The sulfur relay protein TusC from Gallibacterium poses a problem of mixed chemistry. At this site, methionine, leucine, proline and valine lie among glutamates and lysines, so a nanobody has to cover nonpolar surface without stranding charges away from water.

Target sequence: MKVAFIFTHPPYGSSKVREGLDALLAMSAYCDENEIAVFFWNDGILSLLKQQQADAVLQKDTVAMSKLLMLYEIEQCFVCEEDLKRYQCSKEALSLPVVVLDNENFFKRLQQAEKILTF

Starting nanobody: EVQLVESGGGLVQPGRSLTLSCAASGFTIRTASVGWYRQAPGKQRELVAAIYNELIAYADSVKGRFTISRDNAKNSIYLQMNSLRPEDTALYYCAIKIYTPVGGGRLSSRRYWGQGTQVTVSS

This is the structural model for those sequences.
Amino acid sequence: MKVAFIFTHPPYGSSKVREGLDALLAMSAYCDENEIAVFFWNDGILSLLKQQQADAVLQKDTVAMSKLLMLYEIEQCFVCEEDLKRYQCSKEALSLPVVVLDNENFFKRLQQAEKILTF
Amino acid sequence: EVQLVESGGGLVQPGRSLTLSCAASGFTIRTASVGWYRQAPGKQRELVAAIYNELIAYADSVKGRFTISRDNAKNSIYLQMNSLRPEDTALYYCAIKIYTPVGGGRLSSRRYWGQGTQVTVSS
């Protein structure tokens, strides 16, 4: 039984990431960490950028996302290879260990979830 | 064989400080997730502080009082505990997590624990 959270918005300019973090926190009371998977699509990958030398305003929600995932020991984090290329970064530029998938396998894995929550 | 040995625990008065140390062998800690957990009597083990690469996180109950660090050259992990309170009384464990890609786009992890070191904060 799996619940997937997919983040499609950047950590700024809207409340979407905060709403997703609140939902993730609420779901953690009912699911083990190995039943939760988190997907970062398109601008959602910006929530995983490292805190290094980045604009402090841009980093605000990124730090909260990464710290929450680490503290709650959620280990299944997925990103798309095309998004890394679009932002001209490698997975080493990300704050957490992730699984990098191409588009086809990314959505194939997402569709294996019993429930999908989009933010 | 991966081994973790904690030290530095003891009995201290409230408001005092302790430094916990964890010596790792059988694995280099540079690329692992490293952390300190604690388990108070009758409670579940909880993560207190962790480091992965440049990311450092603390449980809310210890923010501002505890500092986690690592020394890659000594393959060791430290927890500086300041302003200790009676509720910090617990058995403290050092842990590392090693991440391994597995087929099918999955990520596997394995965690290794030390034996623990007791911290008791009492008047």

None of these binders has been made or assayed, and all structures and outcomes are computed. Residues are numbered sequentially along each chain, not by an antibody scheme.

At the start, CDR2 lies against the target's helical S66, K67, M70 and L71, while CDR3 reaches the target's E73, E75, P97 and R109. Each variant is built on and compared with the current lead, initially this starting design.

G105Q ranks better and becomes the current lead. The CDR3 glycine only brushes the target, whereas the glutamine makes a backbone hydrogen bond to target R109. Since the bond uses the main chain, the gain may come from restraining a flexible loop.

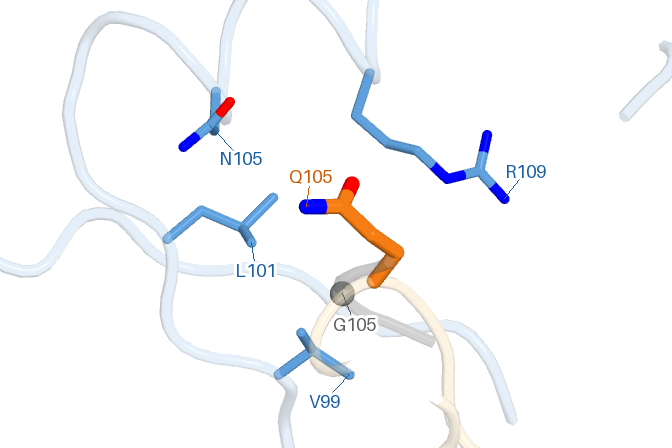
G105Q near target V99, L101, N105 and R109, with the old residue gray, the new one orange and the target's residues blue. Each close-up shows one of several predicted models, with close polar atoms joined by dashes; the text follows the consensus of the predictions, so the two can differ.

R106L, next along the loop, ranks worse. It removes a positive charge close to target R109, and binder Q105 gains contact with target L101, but the leucine merely grazes target Q76, F78, V99 and R109. Relieving repulsion ought to help, so the contacts do not explain the loss.

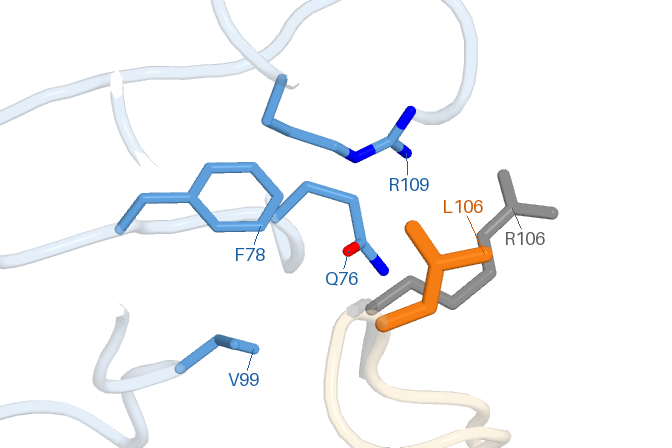
R106L beside target Q76, F78, V99 and R109.

With L55K+A57D+S109G, the design ranks far worse and cannot be placed reliably on TusC. In the current lead, CDR2 residues L55 and A57 together cover target K67, M70 and L71, and S109 in CDR3 hydrogen-bonds to target E75. Charging a nonpolar patch and deleting a hydroxyl could both be costly, but their effects cannot be separated.

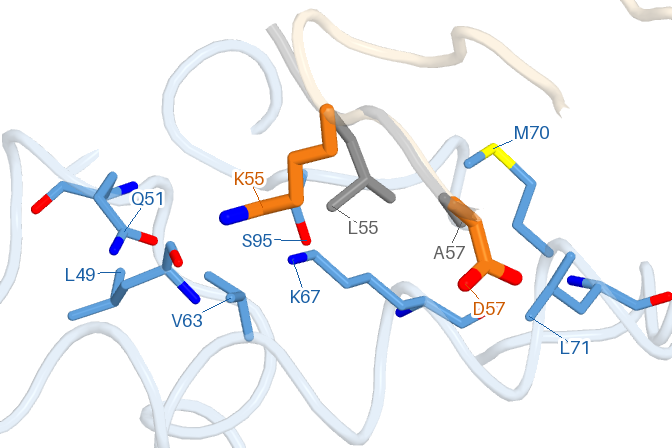
L55K+A57D laid onto the earlier pose, with target residues including K67, M70 and L71.

R111Q ranks far worse. The CDR3 arginine forms a salt bridge with target E73, and with neutral glutamine no dependable binding mode emerges. In this background, E73 seems to need the positive partner.

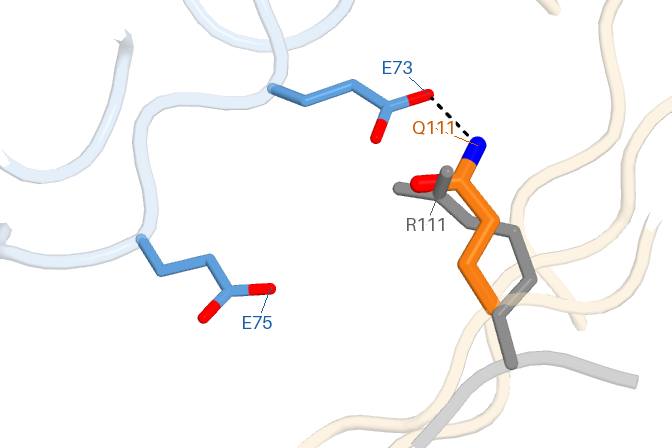
R111Q with target E73 and E75.

The R111S variant also ranks far worse, again with an uncertain placement. A long and a short polar replacement thus fare alike, which points to the lost charge opposite target E73 as the common cause.

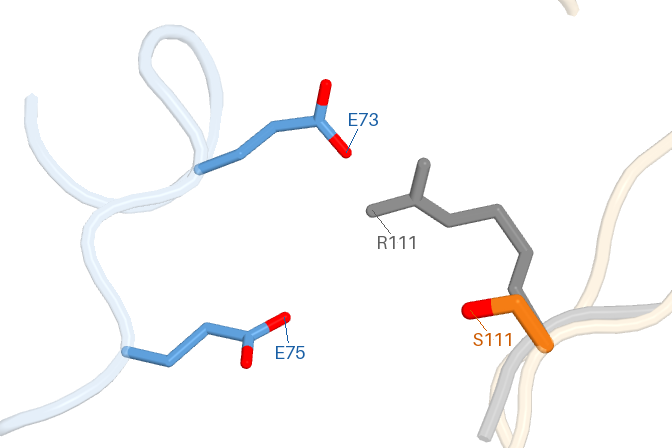
R111S laid onto the earlier pose, near target E73 and E75.

L107Y gives a design that ranks far worse. This CDR3 leucine rests against target P97 and V99 while its backbone hydrogen-bonds to target Q76. Tyrosine leaves the complex ill-defined, perhaps because its larger, rigid ring cannot fit with the backbone in place.

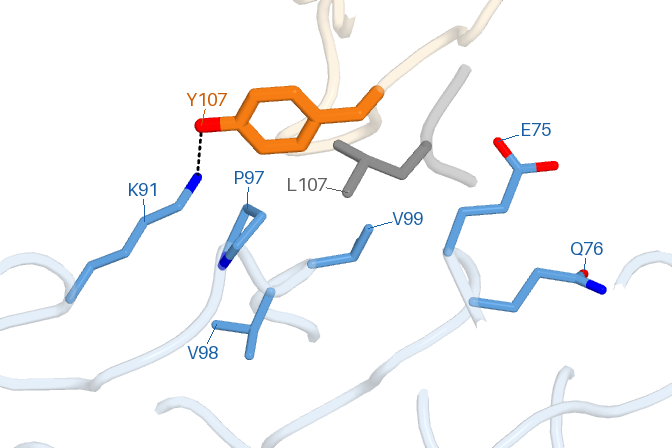
L107Y among target residues including Q76, P97 and V99.

In CDR2, A50I ranks worse. Both side chains touch target M70, but the surroundings adjust: binder Y52 also reaches M70, and binder K97 replaces Y99 in lying against target E75. The branched side chain may nudge its neighbours without gaining a new partner itself.

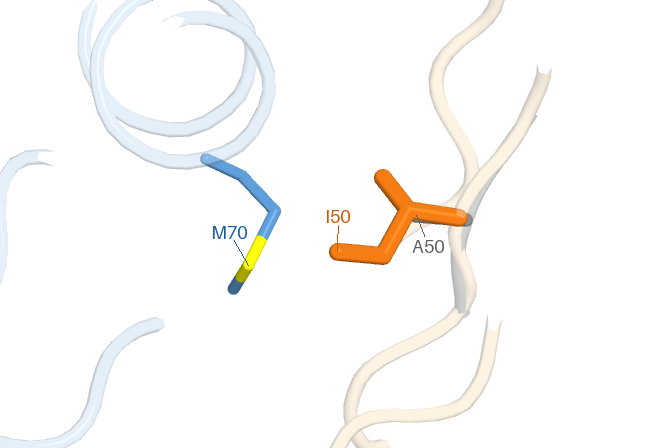
A50I against target M70.

S33R ranks about the same and is not kept. The CDR1 serine has no consistent contact, while arginine lies along target M70 and hydrogen-bonds to its backbone. Binder K97 gains packing with target E75, but binder L107 loses its hold on target Q76 and V99, so gains and losses plausibly cancel.

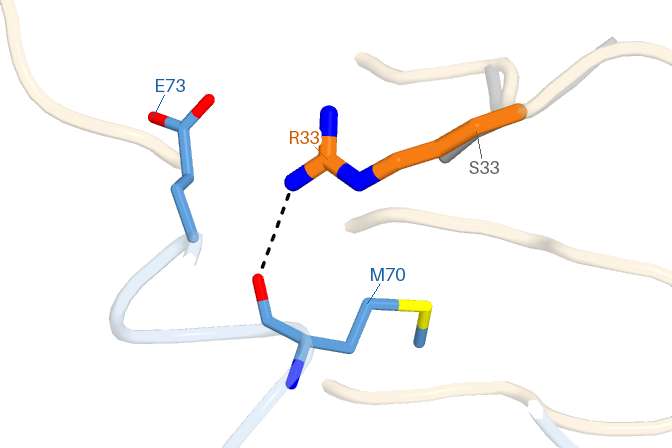
S33R with target M70 and E73.

P101L ranks better and joins G105Q in the current lead. The CDR3 proline makes no lasting contact, whereas leucine meets target V99, which binder L107 gives up. Binder Q105 also adds a hydrogen bond to target R109. The benefit could come from the nonpolar contact, from releasing proline's backbone constraint, or both.

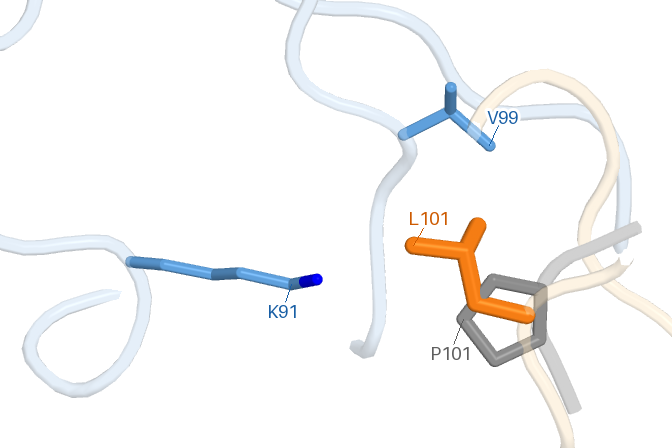
P101L near target K91 and V99.

The combination S33R+R106L+R111Q ranks better, and all three edits are carried forward. Binder R33 lies against target M70 and forms a salt bridge with target E73, which Q111 now scarcely reaches. Binder L106, unlike the loosely engaged arginine, settles against target P97 and V98 and pairs backbone to backbone with V98. Nearby, binder Q105 leaves target R109 for V100, and binder L101 loses target V99.

Singly, on the earlier lead, these edits were neutral, worse and far worse, respectively. A likely reading is that R33 takes over the charge pairing from R111 while CDR3 finds a new seat. No edit can be credited alone, and P101L has also changed the background.

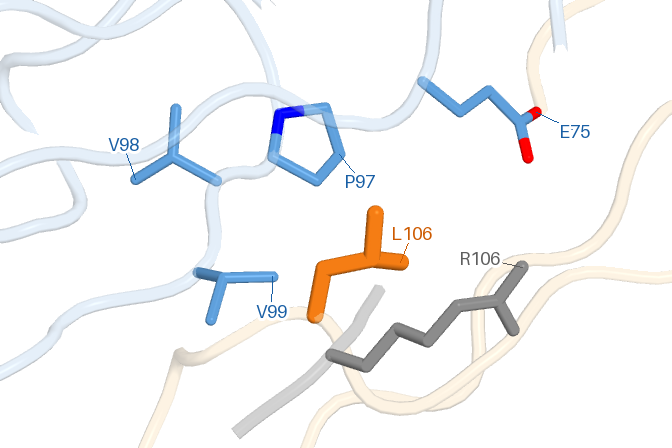
R106L with target E75, P97, V98 and V99, the old binder laid onto the new pose.

I51L ranks far worse, with no convincing arrangement of the complex. This CDR2 isoleucine hardly touches target M70, so direct contacts do not account for the result. Its shape may support the adjacent binder residues A50 and Y52.

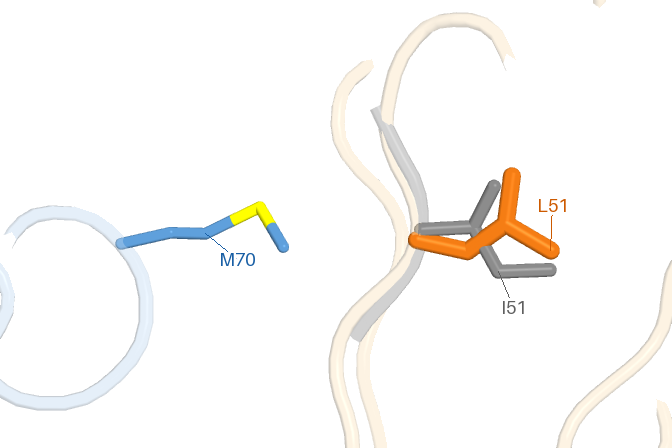
I51L laid onto the earlier pose, beside target M70.

E54D+G104S+L106I ranks worse. In CDR2, E54 forms a salt bridge with target K50 that the shorter aspartate does not keep. In CDR3, S104 gains hydrogen bonds to the backbone of target K91 and V98, and I106 retains the leucine's contacts. Elsewhere, binder K97 loses its salt bridge to target E73, and binder S109 its hydrogen bond to target E75. The losses at charged residues may outweigh the additions, though the responsible edit is unknown.

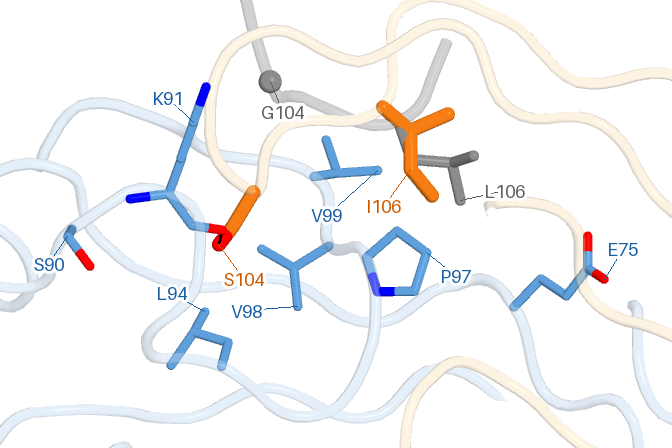
G104S+L106I with target residues including K91, L94, P97 and V98.

Q105V leaves the ranking essentially unchanged, so glutamine stays. Both residues contact target K91 and V100; valine gives up a hydrogen bond to the V100 backbone and adds nonpolar contact with target V99. It looks like an even trade.

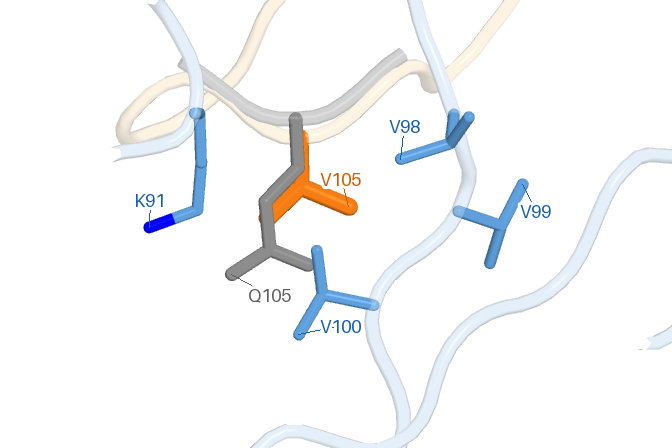
Q105V beside target K91, V98, V99 and V100.

With K97N, the design ranks far worse. The CDR3 lysine bridges both target E73 and E75, whereas asparagine offers only a hydrogen bond to E73, and the nanobody sits differently. A short, neutral amide apparently cannot stand in for a charge shared between two carboxylates.

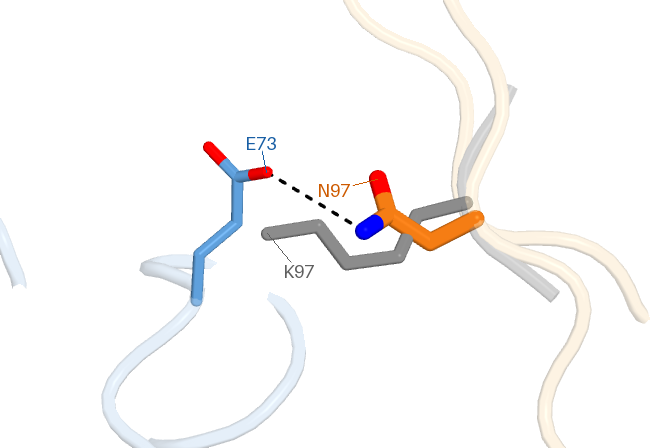
K97N with target E73, the old binder laid onto the new pose.

L55W ranks far worse. The leucine fits among target S66, K67, M70 and L96, and with tryptophan the model finds no trustworthy placement. Both are hydrophobic, so the indole's bulk is the probable difficulty.

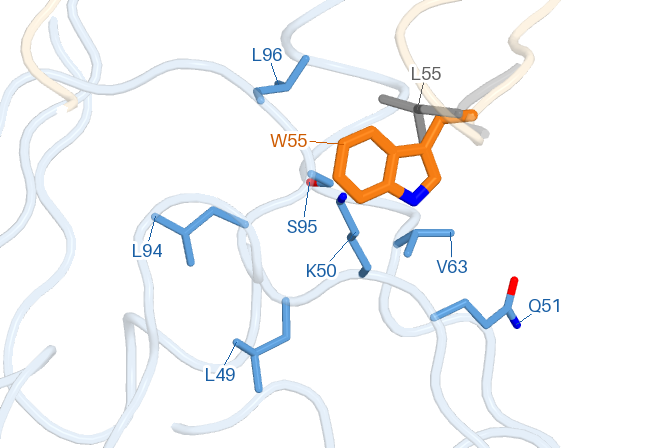
L55W laid onto the earlier pose, with target residues including K50, V63 and L96.

A57F likewise ranks far worse and leaves the docking uncertain. The alanine's methyl group sits against target K67 and L71, where a phenyl ring would probably hold CDR2 off the helix.

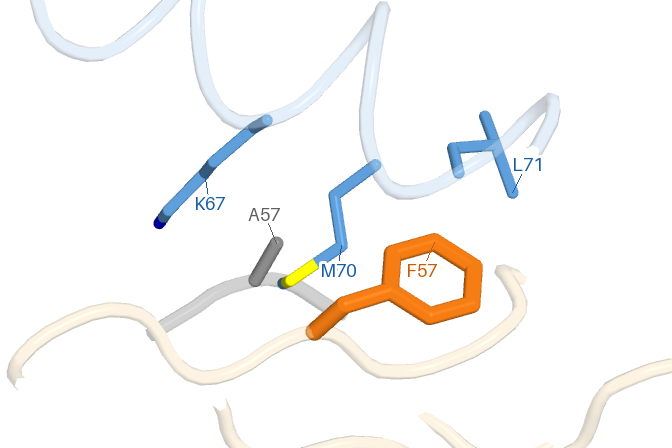
A57F against target K67, M70 and L71.

The best design overall carries S33R+P101L+G105Q+R106L+R111Q. It ranks far better than the start, and its interface is predicted with confidence.

Final nanobody: EVQLVESGGGLVQPGRSLTLSCAASGFTIRTARVGWYRQAPGKQRELVAAIYNELIAYADSVKGRFTISRDNAKNSIYLQMNSLRPEDTALYYCAIKIYTLVGGQLLSSRQYWGQGTQVTVSS

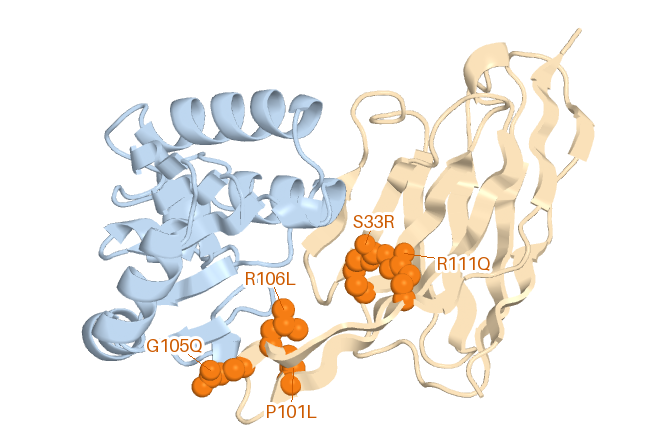
The final complex, with the target pale blue, the binder pale orange and side chains that differ from the start as orange spheres.

The predictions favor positive side chains facing target E73 and E75: binder K97, together with an arginine at 111 or, in the final background, at 33. Binder Y37 and S109 add hydrogen bonds to these glutamates, and binder E54 has the reach to pair with target K50. Over the target helix around M70 and L71, the preferred surface is nonpolar and closely fitted, with alanines at binder positions 50 and 57 and leucines at 47 and 55. Along target S95 to V100, binder Y52, Y99 and L106 supply aromatic and aliphatic contact, with backbone pairing at 106, while position 105 accepts glutamine or valine.

The predictions argue against removing a positive partner of the glutamates without a replacement, enlarging binder positions 50, 55, 57 or 107, and even the modest I51L swap. Charges over the helix are also suspect, though they were tried only in combination.